# Mutations in a minibinder against a PadR-domain protein

The target is a transcription regulator PadR N-terminal domain-containing protein from Lactobacillaceae.

Target sequence: MNPQLNKGILEMILLLQLQKSDNYAYILSKKAAESLGVTEGAVYPVLKRLEKKNLVSTYDIPHGKRIRKNYHLLDSGEDYLTALLEQWKKINQAVQNNIKENFNEK

Starting 80-residue minibinder: MSERYTKREYRDAYTFLIIFIDEWGDDDGSIVELLAEAEREGYPFLPGKDQVIRFLESVDLSDEERADVDRALAIAEAAQ

Co-folded model of the target and the binder:
């Protein structure tokens, strides 16, 4: 799959998961990887980029004697996700229109 | 070719280990820095292997998490 297309789709999938609930990177990455048939290791850089862009934040959750880092969707991340979904809707509509033109001309 | 995995597979395994260990807040960041150094040097081996293994044995991993970690470690070790 095109690496650049994967990054944009992975961003949407990760942000959609966080819109539903906070979670830790292992779960977020595993679900996103399953959706696109890529490795979890390929997803992690996208998640870290979202953090670097201040679209998501991290905080510590106690886990036994240790801590585990949890992710949270920030308000800026909500705005970013809304813009991504609107852009995706326009792209999807443009593709569907061209598919209809090909079949209607046959 | 004695390479068992592609450059992408090595990078993905090292990236998984770095971020997974960072998720658990390693002792002082030394394990994360060791793995980041391996990345900068082009993944020639898994530096601090014993420290990484001892750290991973200290956390309570699910069976699925353990399997994913073991797979990533096997790939990273093949870079030696």
């Amino acid at each position: 799959m095109n690496p650049q297309l994967n990054k944009g789709i992975l961003e949407m999938i990760l942000l959609l998961q966080l819109q539903k609930s906070d979670n830790y990177a292992y779960i977020l990455s595993k679900k996103a990887a399953e959706s696109l048939g890529v490795t979890e290791g390929a997803v992690y850089p996208v998640l870290k980029r979202l953090e670097k862009k201040n679209l998501v934040s991290t905080y510590d959750i106690p886990h036994g004697k240790r801590i585990r880092k949890n992710y949270h969707l920030l308000d800026s991340g909500e705005d970013y996700l809304t813009a991504l979904l609107e852009q995706w809707k326009k792209i999807n509509q443009a593709v569907q229109n061209n598919i209809k033109e090909n079949f209607n001309e046959k | 070719m004695s390479e068992r995995y592609t450059k992408r597979e090595y990078r993905d395994a090292y990236t998984f280990l770095i971020i997974f260990i960072d998720e658990w807040g390693d002792d002082d960041g030394s394990i994360v820095e060791l793995l980041a150094e391996a990345e900068r040097e082009g993944y020639p081996f898994l530096p601090g292997k014993d420290q990484v293994i001892r750290f991973l044995e200290s956390v309570d991993l699910s069976d699925e998490e353990r399997a994913d970690v073991d797979r990533a470690l096997a790939i990273a070790e093949a870079a030696q």

All structures and binding effects described here, however plausible, are computed predictions rather than measurements.

## Round 1: D12M+F16I+S58D+D60N

In binder helix 1, Asp12 hydrogen-bonds to target Thr39 and touches Gly41, while Phe16 lies against target Tyr26 and Tyr44. Binder Ser58 (helix 3) hydrogen-bonds to target Arg66, and the binder's loop residue Asp60 grazes target His63. Introduced into the starting sequence, which is the first working design, these mutations impair predicted binding.

Met12 touches Thr39 without the hydrogen bond, and Ile16 keeps only Tyr26. These losses may outweigh Asp58's salt bridge to Arg66 and Asn60's packing against His63, though the effects cannot be separated.

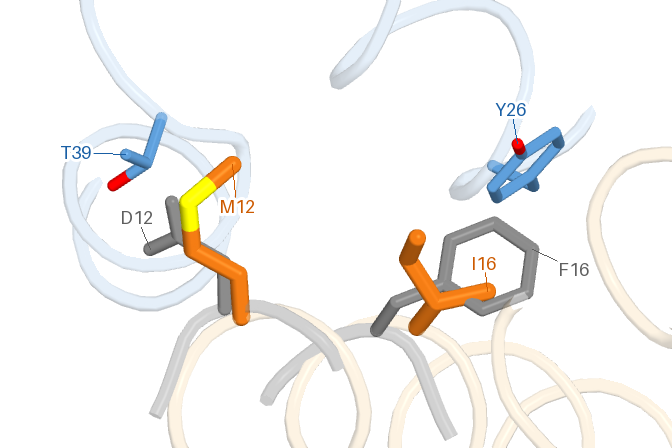
D12M and F16I (old side chains gray, new orange) near target Tyr26 and Thr39 (blue), with the old binder superposed on the new pose. Throughout, dashed lines are the polar contacts of just the one model drawn; a bond that most other predictions lack is treated as absent in the text.

## Round 2: W24Y

Binder Trp24, in helix 1, rests against target His63 and Arg68. The W24Y variant's predicted binding is weaker than that of the working design.

Tyrosine keeps both contacts and adds a hydrogen bond to Arg68. The contacts therefore do not explain the loss, although the smaller ring may bury less surface.

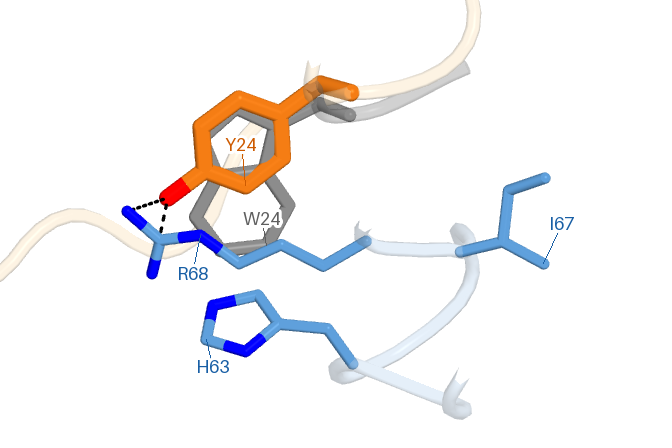
W24Y beside target His63, Ile67 and Arg68.

## Round 3: D26Q

Binder Asp26, in a loop, only brushes target Arg66. The computed verdict on D26Q is neutral, and aspartate stays.

Glutamine is equally peripheral, which probably explains why removing the charge matters little.

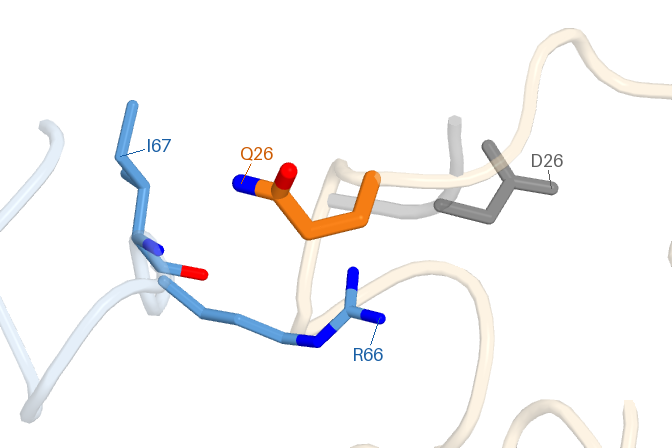
D26Q near target Arg66 and Ile67.

## Round 4: D12W

Binder Asp12, which contacts target Thr39 and Gly41, becomes tryptophan. Swapped into the working design, D12W leaves predicted binding about the same and is not kept.

Trp12 hydrogen-bonds to target Glu40 instead, perhaps compensating for the contacts it gives up.

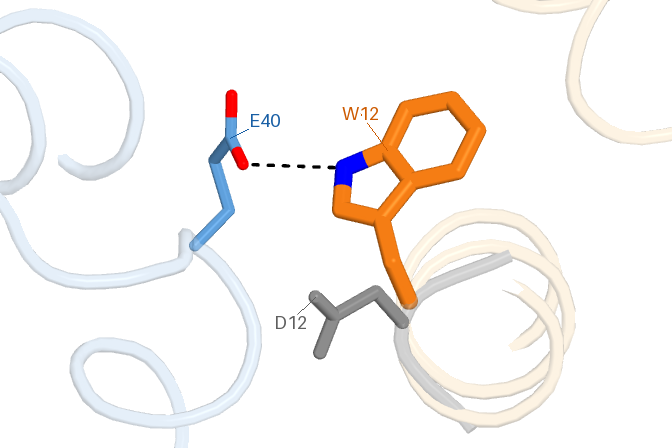
D12W near target Glu40, with the old binder superposed on the new pose.

## Round 5: E65D

Binder Glu65, in helix 4, leans on target Tyr26 and forms a salt bridge with target Arg68. Modelled binding of the E65D variant is far weaker than that of the working design.

No reliable pose emerges, so the new contacts are unknown. Aspartate keeps the charge but is one methylene shorter, suggesting that reach matters here.

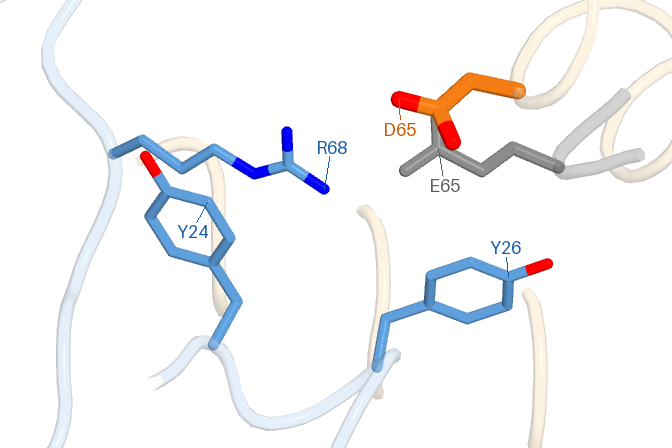
E65D near target Tyr24, Tyr26 and Arg68.

## Round 6: F16R+F20D+D22S+S58N

Binder Phe16 and Phe20 both meet target Tyr26, and Phe16 also meets Tyr44. Binder Asp22, on the same helix, pairs with target Lys48 and Lys69, while Ser58 hydrogen-bonds to target Arg66. The predicted verdict on this combination is a large loss.

The variant cannot be placed with confidence. Replacing aromatic rings with charges while removing a salt-bridging acid plausibly disrupts the face of helix 1, but no single mutation can be blamed.

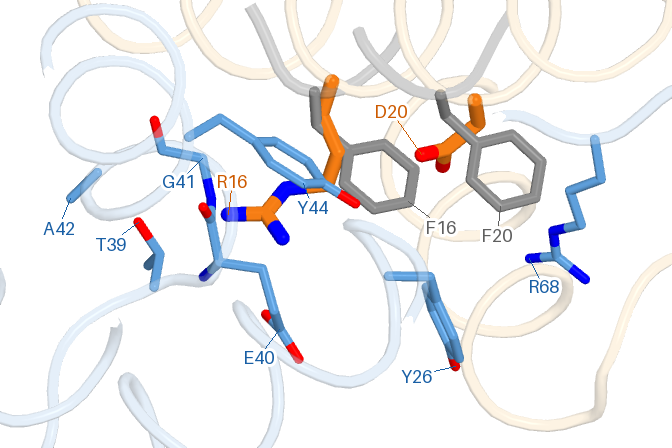
F16R and F20D, superposed on the earlier pose, with target Tyr26, Glu40, Tyr44, Arg68 and nearby residues.

## Round 7: F16E

Binder Phe16, against target Tyr26 and Tyr44, now changes alone. Placed in the working design, F16E impairs predicted binding.

Glu16 loses the aromatic packing and sits near target Glu40. Lost nonpolar contact and repulsion between the acids probably both contribute.

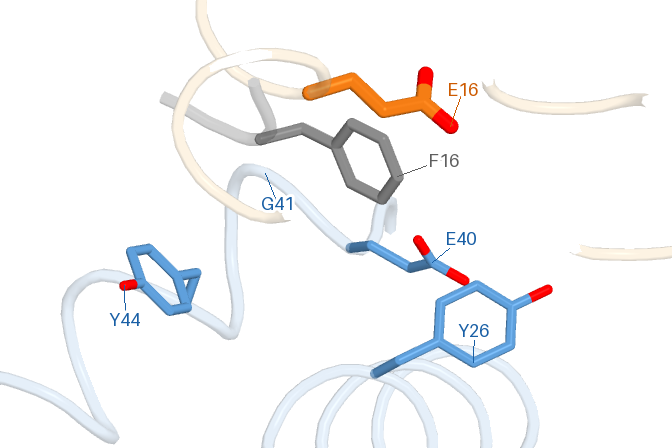
F16E with target Tyr26, Glu40, Gly41 and Tyr44.

## Round 8: I19M

Binder Ile19, in helix 1, touches target Tyr44 and Lys48. The I19M variant is predicted to bind more strongly and becomes the working design.

Met19 keeps Tyr44 and trades Lys48 for target Ala25. Binder Thr15 also gains contact with Tyr44, and binder Glu23 gains a hydrogen bond to the Ala25 backbone. The longer, unbranched methionine may help the helix settle against the target.

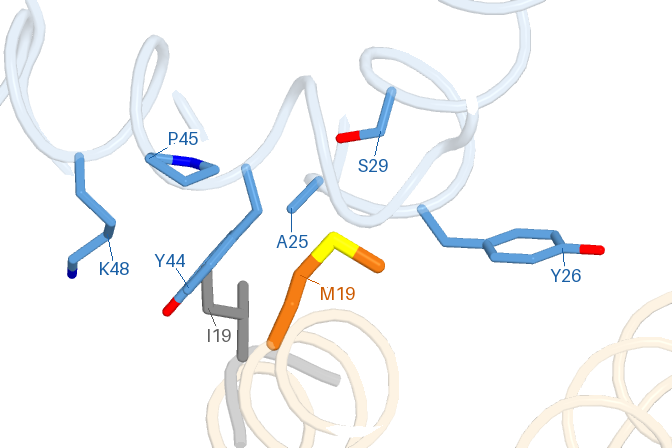
I19M among target Ala25, Tyr26, Ser29, Tyr44, Pro45 and Lys48.

## Round 9: E65D

With Met19 in place, binder Glu65 still contacts target Tyr26 and Arg68. The computed verdict on E65D in this background is a loss.

Asp65 touches and hydrogen-bonds to Tyr26, and pairs with target Lys30 instead of Arg68. Binder Glu64 no longer packs against Lys30. As in round 5, the shorter side chain seems a poorer fit.

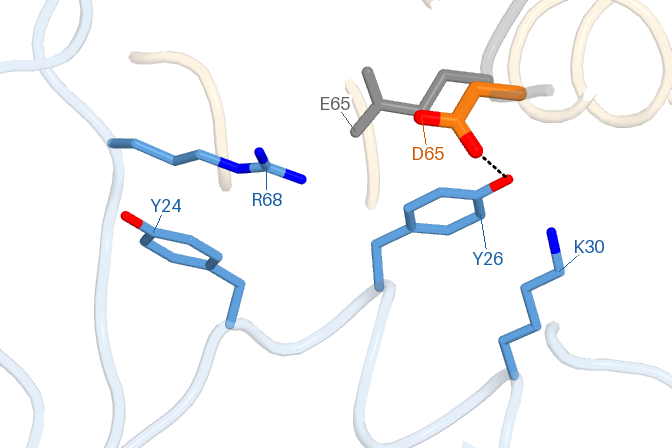
E65D with target Tyr24, Tyr26, Lys30 and Arg68.

## Round 10: T15L+F20L+E23Q+W24Y

Along binder helix 1, Thr15 touches target Gly41, Tyr44 and Pro45; Phe20 touches target Tyr26; and Trp24 touches target His63, Arg66 and Arg68. Binder Glu23 lies against target Tyr24, pairs with Arg68 and hydrogen-bonds to the target backbone at Ala25, Tyr26 and Lys69. Swapped in together, the mutations boost predicted binding, and all are carried forward.

Leu15 retains Gly41 and Pro45, Leu20 scarcely reaches Tyr26, and binder Tyr24 retains His63 and Arg68. Gln23 preserves the backbone hydrogen bonds, but neither it nor binder Glu65 forms a salt bridge with Arg68. Leu15's extra nonpolar surface may help, though its effect is not isolated. W24Y, unfavorable alone, may simply be outweighed.

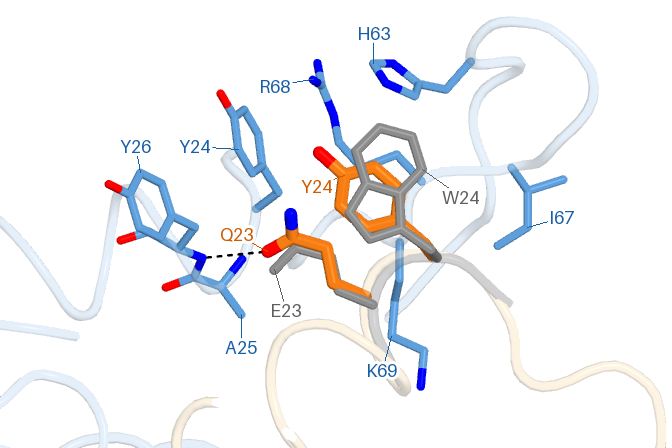
E23Q and W24Y with target Tyr24, Ala25, Tyr26, His63, Ile67, Arg68 and Lys69.

## Round 11: G29P

Binder Gly29, in helix 2, has no persistent target contact. Predicted binding of the G29P variant is stronger than that of the working design, and proline is kept.

Pro29 also stays off the target. However, binder Ile18 now touches target Tyr44 and binder Asp27 touches target Ile67, while binder Asp26 approaches the like-charged target Asp60. Proline restricts the backbone and may act indirectly by shaping the preceding loop.

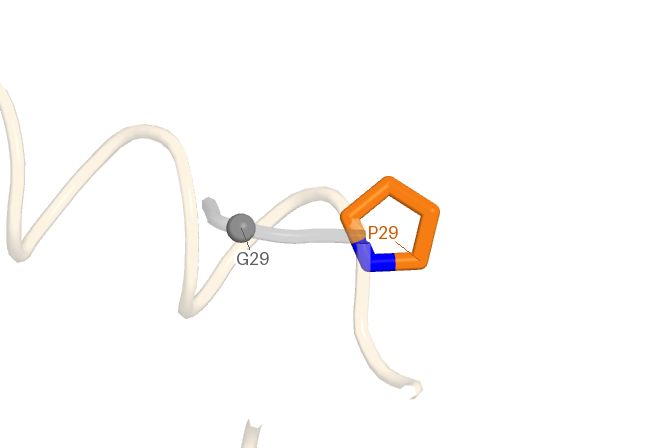
G29P, with the old binder superposed on the new pose and no target residue near enough to draw.

## Round 12: F16N+M19V+D27I+D68Y

Binder Phe16 now touches target Tyr26 and Glu40; Met19 touches target Ala25, Tyr26, Ser29 and Tyr44; and Asp27 touches target Ile67. Binder Asp68 (helix 4) hydrogen-bonds to Tyr26 and pairs with target Lys30. The modelled verdict is a large loss.

The bound arrangement is uncertain. Three of the mutations surround Tyr26, so disturbed packing there is a plausible collective cause.

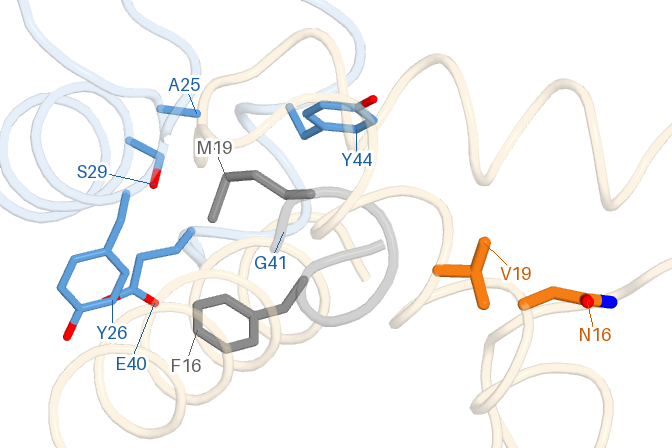
M19V and F16N, superposed on the earlier pose, with target Ala25, Tyr26, Ser29, Glu40, Gly41 and Tyr44.

## Round 13: D22V+E39Q+V59D+E65I

Binder Asp22 bonds with target Tyr44, Lys48 and Lys69, and Glu39 (helix 2) pairs with target Lys52. The binder's loop residue Val59 skims target Arg66, while Glu65 touches target Tyr26. Introduced into the working design, these mutations severely impair predicted binding.

No dependable pose is available. Valine cannot reproduce Asp22's polar interactions, which may contribute alongside the other changes.

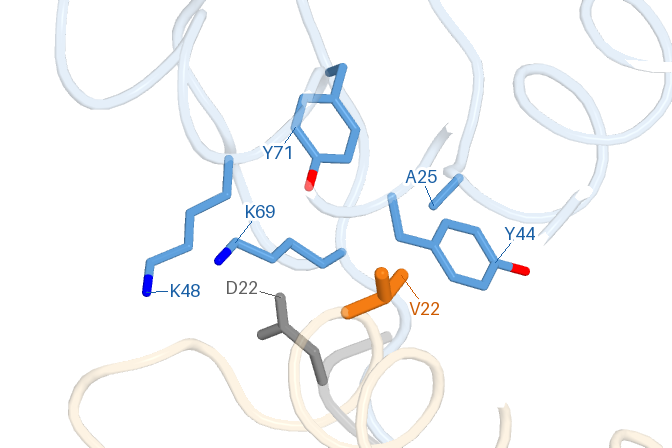
D22V with target Ala25, Tyr44, Lys48, Lys69 and Tyr71.

## Round 14: D22I+Y24D+E64W+E65V

Binder Asp22 and Glu65 start with those same contacts. Binder Tyr24 rests on target His63 and Arg68, and Glu64 (helix 4) contacts target Tyr26 and pairs with Lys30. This variant's computed binding is far weaker than that of the working design.

Its contacts cannot be assigned reliably. Removing acids that face target lysines may be costly, as may losing the aromatic ring.

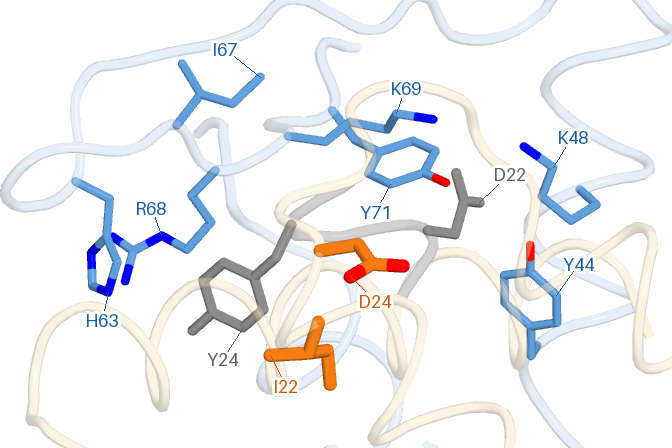
Y24D and D22I, superposed on the earlier pose, with target Tyr44, Lys48, His63, Ile67, Arg68, Lys69 and Tyr71.

## Round 15: E39Q

Binder Glu39, the salt-bridge partner of target Lys52, changes alone. The predicted verdict on E39Q is neutral, and glutamate stays.

Gln39 makes no lasting contact. The bridge thus appears dispensable, and E39Q alone is unlikely to explain round 13.

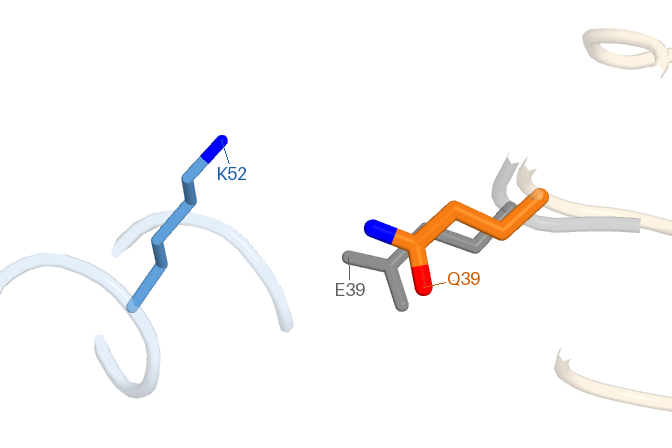
E39Q near target Lys52.

## Round 16: L15F

Binder Leu15 covers target Gly41 and Pro45. Swapped into the working design, L15F does not appreciably alter predicted binding and is not adopted.

Phe15 covers the same residues, and binder Asp12 gains contact with target Gly41 and Ala42. Leucine apparently supplies enough nonpolar surface already.

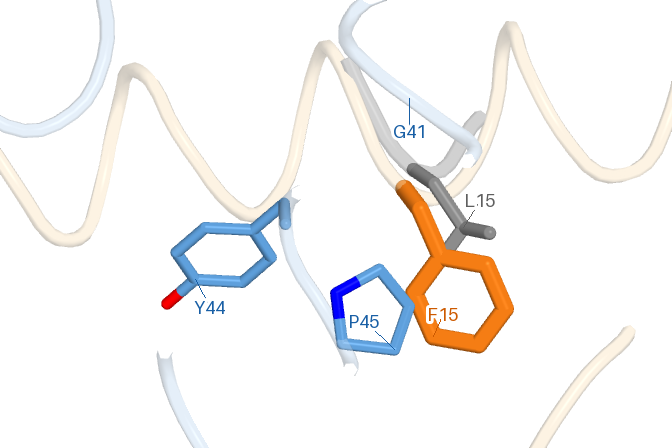
L15F with target Gly41, Tyr44 and Pro45.

## T15L+I19M+F20L+E23Q+W24Y+G29P

The best design combines rounds 8, 10 and 11. Its interface is modelled with confidence, and its predicted binding is far stronger than that of the starting design.

Final sequence: MSERYTKREYRDAYLFLIMLIDQYGDDDPSIVELLAEAEREGYPFLPGKDQVIRFLESVDLSDEERADVDRALAIAEAAQ

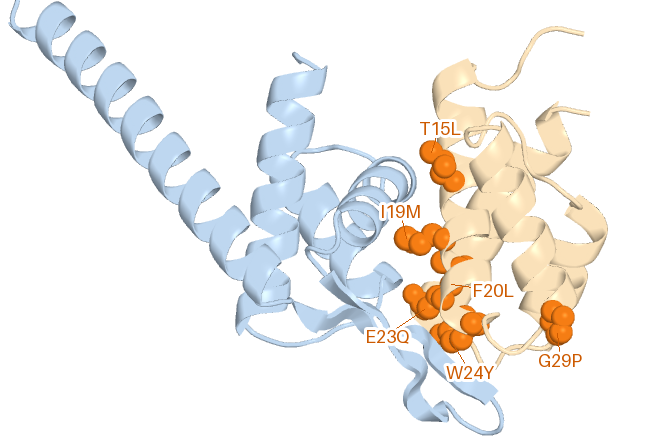
The final complex, with the target pale blue, the binder pale orange and mutated side chains as orange spheres.

## What the target wants from a binder

The predictions favor a nonpolar face on binder helix 1: leucine or phenylalanine at 15 over target Gly41 and Pro45, phenylalanine at 16 against target Tyr26, and methionine at 19 reaching target Ala25 and Tyr44. Proline at binder position 29 appears to help from outside the interface.

The favored design also has Asp22 pairing with target Lys48 and Lys69, Gln23 bonding to the target backbone, and an aromatic ring at 24 against target His63 and Arg68. In binder helix 4, Glu64 and Asp68 pair with target Lys30, and Glu65 rests on Tyr26. Support for binder positions 22, 23, 64 and 68 comes only from contacts and combined mutations.

Not every salt bridge matters, since binder position 39 can give up its charge without predicted cost. The predictions argue against placing an acid at binder position 16, shortening Glu65 to aspartate, or replacing several interface acids with hydrophobic residues at once.